Q: How does a binder grip a site where exposed hydrophobic side chains lie among charged ones, many on loops? The target is a DUF1257 domain-containing protein.

Target sequence: MTEPKFDLPPKAPPEVVAERDALADEVCRELARTGLPVHRGDLDDSAEKRPGARVHVTPFVDGGVYVNWTTNAELRDTALDLFAQGIDYADPPPVLRHYNSVLQHMRAALSEILASAGFEVTEPDRHGHGSMIQVKGFRP

Starting 91-residue minibinder: SIIKFIKRIIKLIAKFEKLVKEIMKKDGGDKESLISEIYREIVIKIDELLEKFIEEEDDDDAQYIDIVFNLVILFIEKKYSKLKKKAKKKQ

Computed backbone of the complex, before any changes:
Amino acid sequence: MTEPKFDLPPKAPPEVVAERDALADEVCRELARTGLPVHRGDLDDSAEKRPGARVHVTPFVDGGVYVNWTTNAELRDTALDLFAQGIDYADPPPVLRHYNSVLQHMRAALSEILASAGFEVTEPDRHGHGSMIQVKGFRP
Amino acid sequence: SIIKFIKRIIKLIAKFEKLVKEIMKKDGGDKESLISEIYREIVIKIDELLEKFIEEEDDDDAQYIDIVFNLVILFIEKKYSKLKKKAKKKQ
């Protein structure tokens, strides 16, 4: 703990992290049952390259189980290249609008699918735009 | 404004990049695990900043913040993926 110094929150107790791991596994199981590609992003170094739902656990006291959607690399790399060139935030190019729309709609779909399966899901902002889905529990 | 939001994100990213660089200087340990933890936490912190910015702004600037957030996350993901691979090779 002495060095390097981290500005991260304290870690949650191991039993809390284990509960999050079990919940994340349940999320993965349900999403796979619906036919969606899904991966534990915190356990697989290649997960950022695979399209589909990405489920991950953070181990901090303010952490939890989170789900987001990953597009195919072609769309991601195109969006990143345009972003690196500079964009007009008031009038972004159509491909960036498309990239954002895919993420927005897939996050909404994931939230509804998990809620219908009995998961307690929370979207921290008032609209879910750009927010990660947090899964708080499972009551089938 | 969106510029103020972007400046706060860049500052946060620079802070965590410094932490990752210090971790990479050490021999042994759980570098991959620590880098993965830092990546996940910075994503959450950026999402929290986005939520606060959207809540505090009622103008047209907020409608494009989602695009900026998603692009920033993508940029961070690629950067930290490279660092995780570098840490793994040094094991």

A: It has to cover greasy surfaces while finding partners for any polar groups it buries. All structures and outcomes here come from computation, not experiment.

Q: Binder Leu74 rests against target Arg76 and Leu80, and Lys78 against Leu80. Would tryptophan in place of Leu74, with glutamate in place of Lys78, compromise the hold?

A: Yes, the predicted hold weakens, and no reliable arrangement emerges. Tryptophan may be too bulky, but either mutation could be responsible.

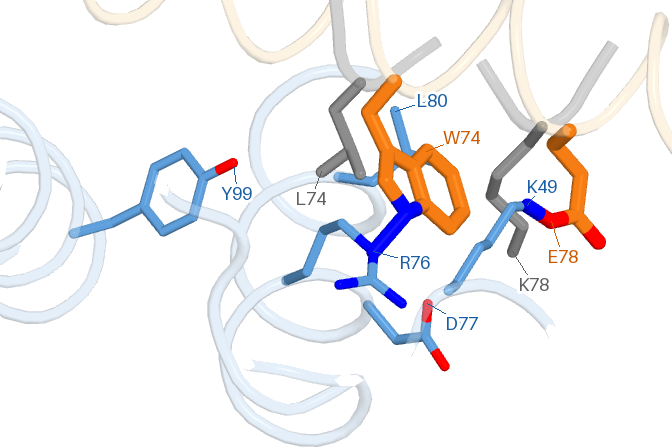
Tryptophan in place of Leu74 and glutamate in place of Lys78, near target Arg76 and Leu80, with old side chains gray, new ones orange and target residues blue. In every panel, a dashed line is a polar contact in that particular model; a bond that most other predictions lack is treated as absent in the text.

Q: Binder Asn70 hydrogen-bonds to target Asn100 and Arg107, while Glu77 pairs with target Arg54. Good or bad: alanine in place of Asn70, with leucine in place of Glu77?

A: Predicted to be bad, with the binder's placement uncertain. Neither new side chain can make those polar bonds, which may explain it.

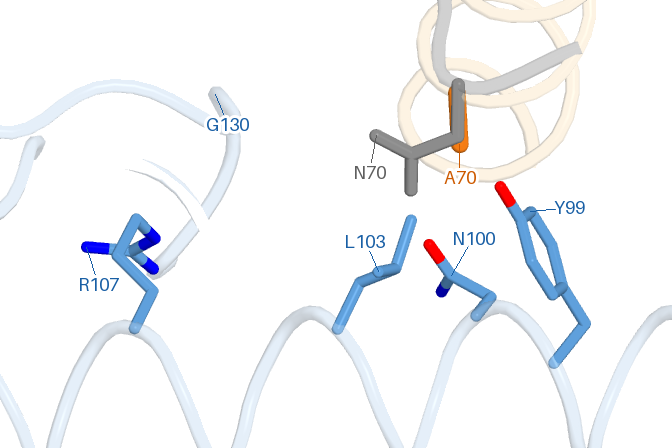
Alanine in place of Asn70, near target Asn100 and Arg107.

Q: Binder Glu32 and Glu51 sit near like charges, target Asp45 and Asp125. Would a mutant with lysine and aspartate in their respective places outcompete the start?

A: Plausibly not; the models look evenly matched. Lys32 only grazes the target, and Asp51 hydrogen-bonds to target His129 but stays near Asp125. The starting design stands.

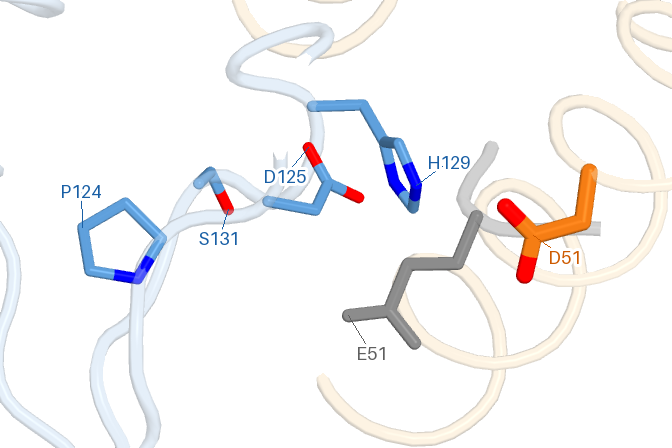
Aspartate in place of Glu51, near target Asp125 and His129.

Q: Binder Ile2 touches target Tyr89, and Leu71 nestles among target Ala79, Phe83 and Leu96. How does alanine in place of Ile2, with tyrosine in place of Leu71, fare?

A: Worse in the prediction, with no dependable fit. A lost contact or crowding by the ring could be the cause.

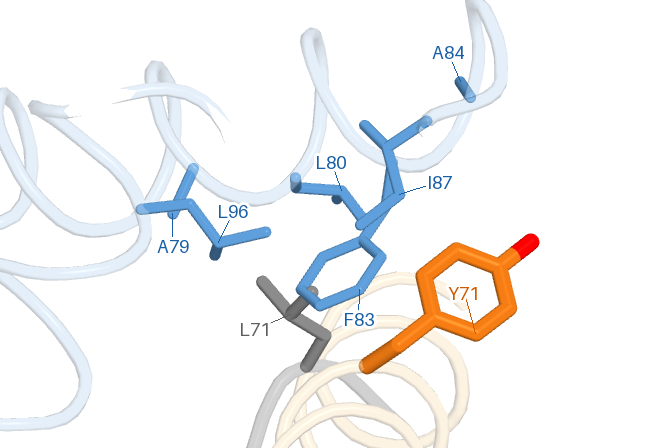
Tyrosine in place of Leu71, near target Ala79, Phe83 and Leu96.

Q: Binder Leu50 skims target His129 and Gly130; Ser81 hydrogen-bonds to target Glu48. Characterise phenylalanine in place of Leu50, with threonine in place of Ser81.

A: Improved predicted binding, so both are kept. Phe50 lies against target Ser131, while Thr81 loses the hydrogen bond. The ring's reach may help, though its effect is not isolated.

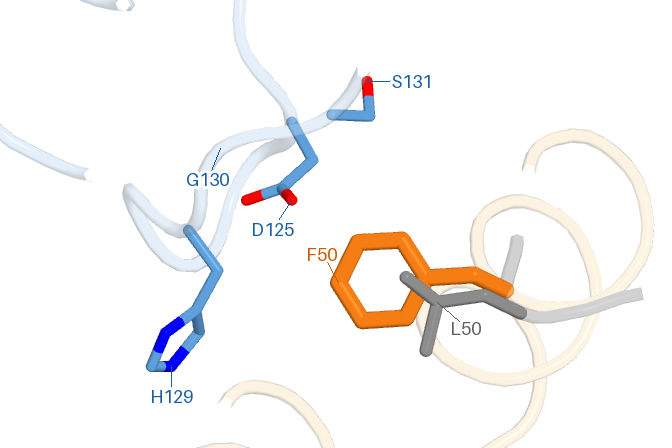
Phenylalanine in place of Leu50, near target Gly130 and Ser131.

Q: Binder Ser36 brushes target Asp42 and Leu43. Would tyrosine in its place compromise the hold?

A: Unlikely; the modelled hold stays about the same, and serine remains. The binder shifts, and the ring only skirts target His56 through Phe60, apparently adding little.

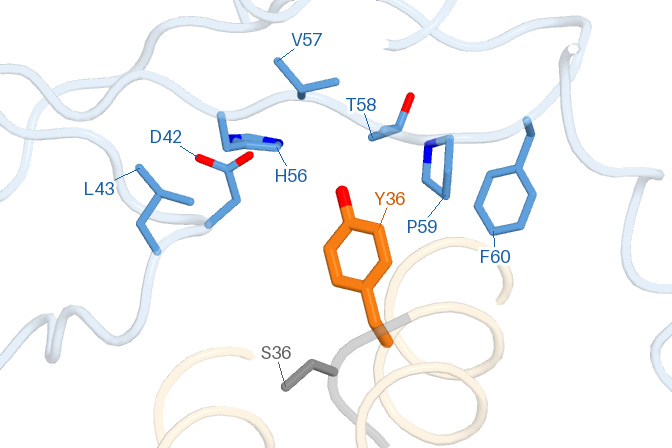
Tyrosine in place of Ser36, near target His56 through Phe60.

Q: Binder Arg40 hydrogen-bonds to target Val57's backbone and touches Thr58; Glu57 grazes target Arg126. Good or bad: lysine in place of Arg40, with aspartate in place of Glu57?

A: Very bad, by prediction, with no convincing placement. Both charges are preserved, so length or arginine's hydrogen-bonding geometry may matter.

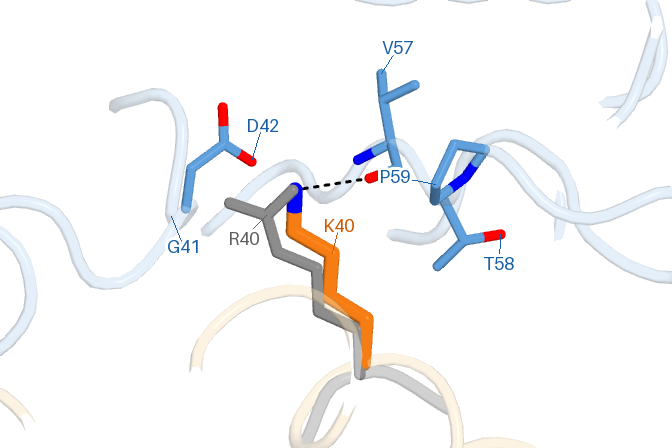
Lysine in place of Arg40, near target Val57 and Thr58.

Q: Binder Phe69 meets target Ser131. Would tyrosine in its place outcompete the best design so far?

A: Plausibly not; they are computed to be about even, so phenylalanine stays. Tyr69 also reaches target Gly130, but the binder shifts, and gains and losses elsewhere may cancel.

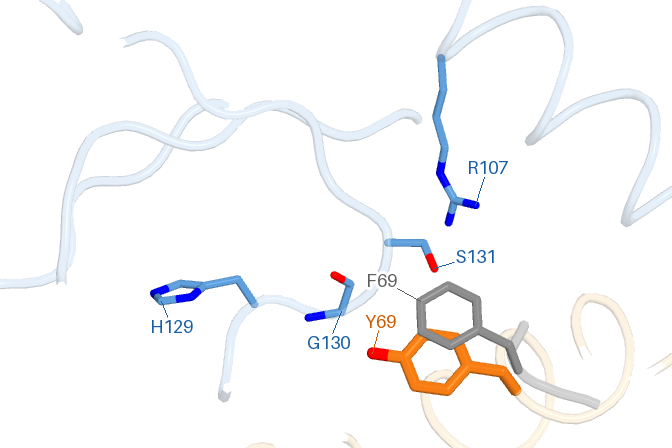
Tyrosine in place of Phe69, near target Gly130 and Ser131.

Q: Binder Ile38 touches target Leu8, Ile54 touches Asp125, Asp66 bonds to Asn100, and Leu74 meets Arg76, Leu80 and Tyr99. How does a mutant fare with methionine, arginine, asparagine and valine in those four binder positions, respectively?

A: Far worse, as modelled. With no trustworthy structure, contacts cannot tell which mutation does the damage.

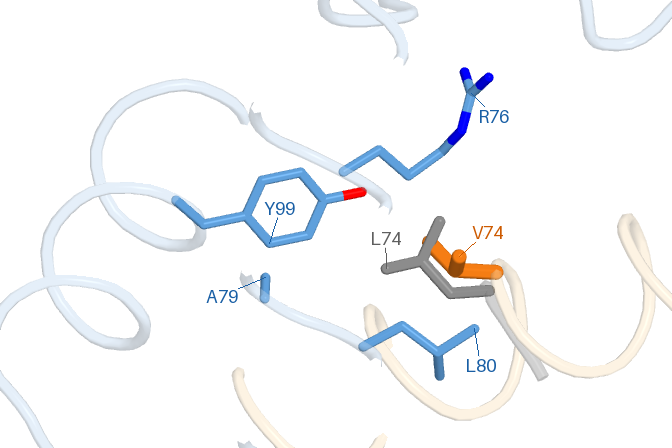
Valine in place of Leu74, near target Arg76, Leu80 and Tyr99.

Q: Binder Leu19 touches target Phe6 and Leu8, Phe69 meets Ser131, Asn70 bonds to Asn100 and Arg107, and Leu71 contacts Phe83. Characterise valine, glutamine, tryptophan and isoleucine in those binder positions, respectively.

A: Severely impaired predicted binding, without a credible arrangement. Tryptophan might crowd a polar spot, but any of the four could contribute.

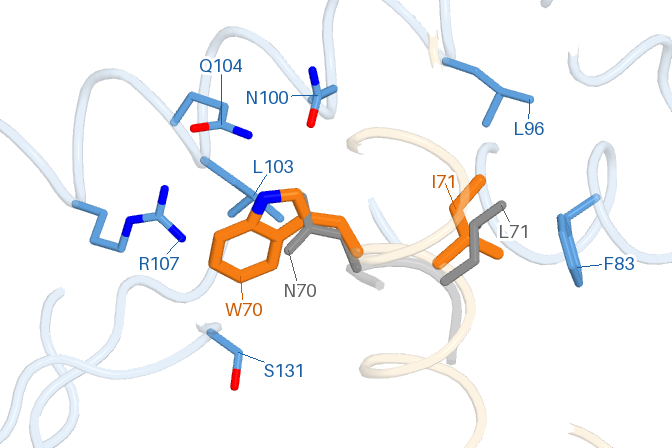
Tryptophan in place of Asn70 and isoleucine in place of Leu71, near target Phe83, Asn100 and Arg107.

Q: Binder Glu41 lies against target Leu8, Pro9 and Phe60, close to Asp62. Would tyrosine in place of Glu41 compromise the hold?

A: Unlikely; the hold is expected to tighten, and tyrosine is kept. It retains those hydrophobic neighbours, which probably suit a ring better, and removes the like charge beside target Asp62.

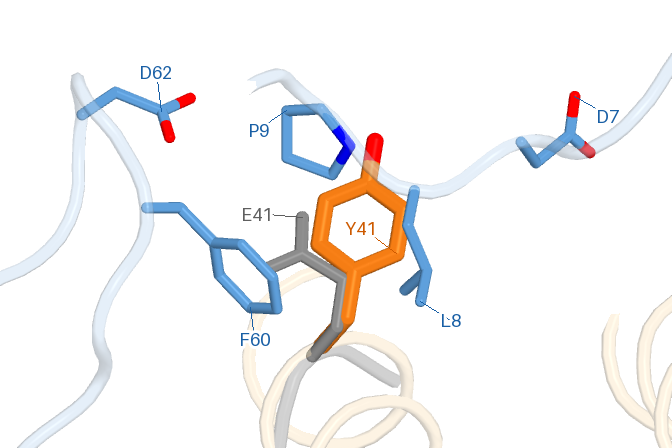
Tyrosine in place of Glu41, near target Leu8, Pro9, Phe60 and Asp62.

Q: Binder Ile54 now touches target His129, and Thr81 touches target Leu43. Good or bad: valine in place of Ile54, with lysine in place of Thr81?

A: Neither, by prediction, so both are dropped. Val54 adds a backbone hydrogen bond with target His127. Lys81 pairs with target Glu48 but approaches Arg76, perhaps offsetting attraction with repulsion.

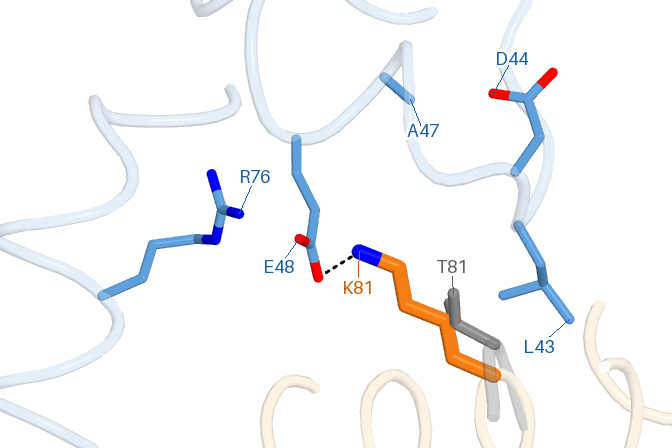
Lysine in place of Thr81, near target Glu48 and Arg76.

Q: Binder Lys11 has no steady contact; binder Glu37 pairs with the target's own Lys11 and touches Pro59. Would arginine in place of binder Lys11, with aspartate in place of Glu37, outcompete the best design so far?

A: Plausibly not; the predictions are close, and neither is kept. Arg11 finds no steady partner, while Asp37 touches target Phe60 and preserves the salt bridge, so either acid seems adequate.

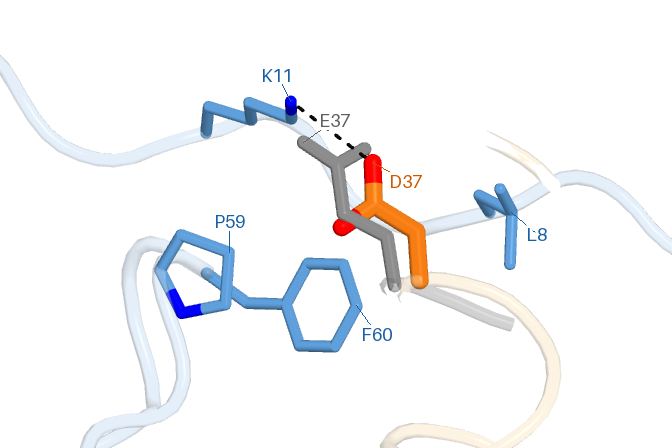
Aspartate in place of Glu37, near target Lys11 and Phe60.

Q: Binder Arg8 lacks a steady partner, Asp47 bonds to target Ser131, Tyr64 touches Ala90, Pro92 and Arg97, and Asn70 bonds to Asn100 and Arg107. How does tyrosine in place of Arg8 fare, with glutamate in place of both Asp47 and Tyr64, and aspartate in place of Asn70?

A: Better in the prediction, and all four carry forward. Glu47 additionally reaches target Met132's backbone, Glu64 meets target Tyr89, and Tyr8 stays unengaged. Asp70 keeps its bond to target Asn100 and forms a salt bridge with Arg107. Better polar pairing may help, but no single mutation earns the credit.

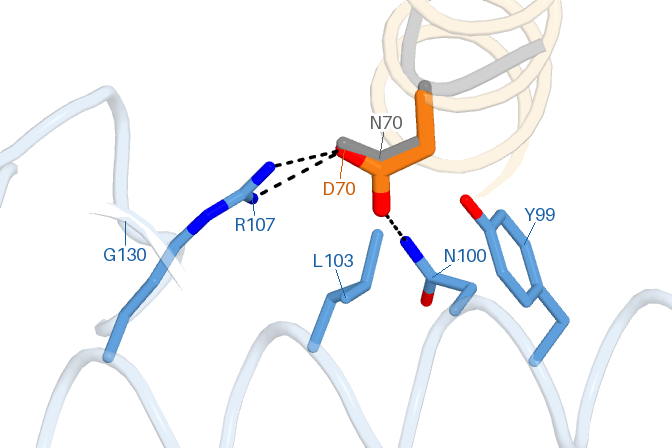
Aspartate in place of Asn70, near target Asn100 and Arg107.

Q: Binder Ser36 now just brushes target Leu43. Characterise tyrosine in its place in this background.

A: Impaired predicted binding, so serine stays. Tyr36 contacts target Gly41 and Asp42 and hydrogen-bonds to His56, but other binder residues lose contacts with target Phe6, Leu43 and Arg126. Accommodating the ring may cost more here than before.

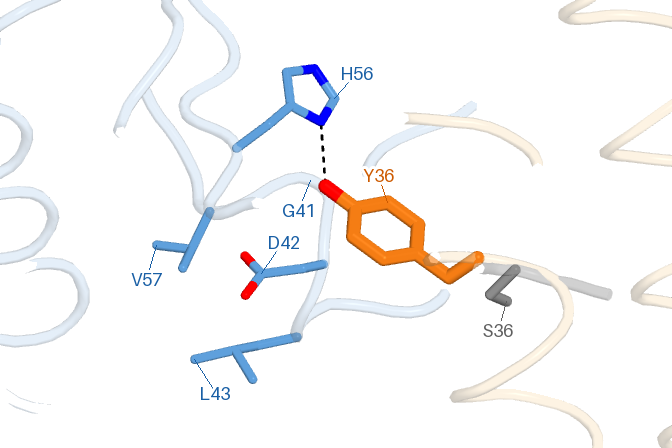
Tyrosine in place of Ser36, near target Gly41, Asp42 and His56.

Q: Binder Thr81 now touches target Leu43 and hydrogen-bonds to its backbone. Would lysine in its place, alone, compromise the hold?

A: Yes, severely, as modelled. Lys81 loses those contacts and sits near target Arg76 without the earlier bridge to Glu48, possibly leaving the repulsion uncompensated.

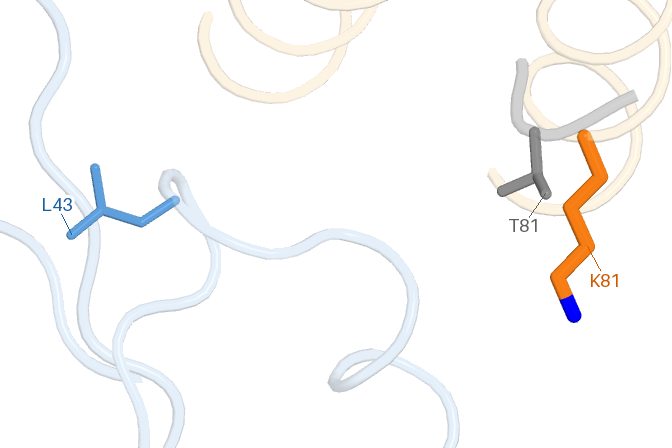
Lysine in place of Thr81, near target Leu43.

Q: Binder Phe69 now grazes target Arg107, and Leu71 sits among target Ala79, Phe83 and Leu96. Good or bad: lysine in place of Phe69, with glutamate in place of Leu71?

A: Predicted to be good, and both are kept. Lys69 hydrogen-bonds to target Gly130's backbone despite nearby Arg107, while Glu71 retains target Phe83 and hydrogen-bonds to Tyr89. The binder also shifts, gaining contacts with target Glu3 and Pro4, so the benefit may come partly from repositioning.

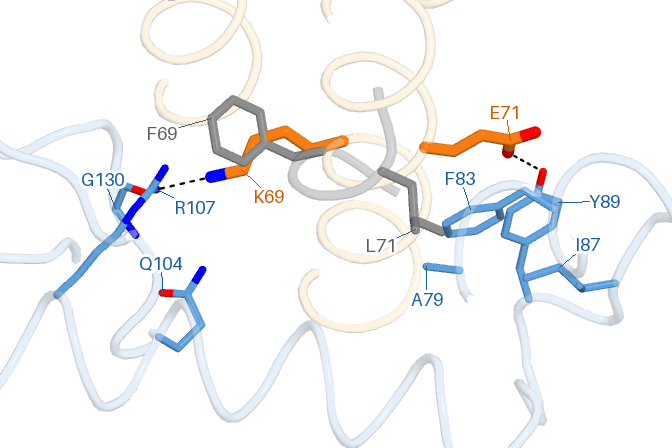
Lysine in place of Phe69 and glutamate in place of Leu71, near target Phe83, Tyr89, Arg107 and Gly130.

Q: Which design is best overall?

A: That mutant, with a confidently modelled interface and far better predicted binding than the start: SIIKFIKYIIKLIAKFEKLVKEIMKKDGGDKESLISEIYRYIVIKIEELFEKFIEEEDDDDAQEIDIVKDEVILFIEKKYTKLKKKAKKKQ

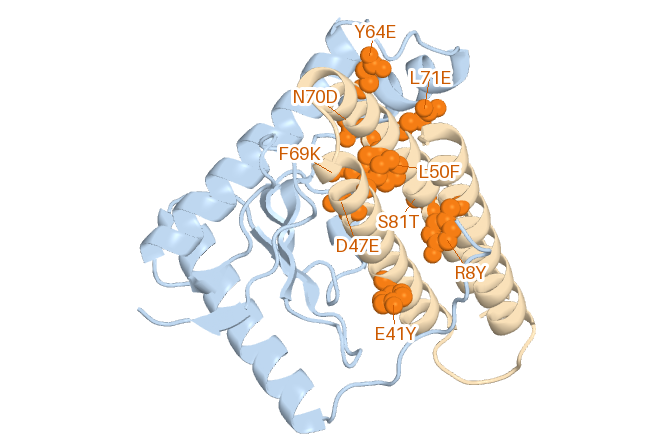
The final complex, target pale blue and binder pale orange, with side chains that differ from the start as orange spheres.

Q: What does this target want from a binder?

A: The predictions favor tyrosine over glutamate at binder position 41, against target Phe6, Leu8, Pro9 and Phe60, the only gain traced to a single mutation. Binder Ile67 and Leu74 supply hydrophobic cover around target Phe83.

With less certainty about individual contributions, they favor phenylalanine at binder position 50, glutamate at 47, which ends up paired with target Arg107, and a small hydrogen-bonding residue at 70, facing target Asn100. Lysine at 69 and glutamate at 71 work together in the model, and either acid suits position 37.

They also favor keeping binder Arg40 and Leu74, although the evidence comes from combined mutations, and avoiding tyrosine at 36 and lysine at 81, which range from neutral to harmful depending on the surrounding design.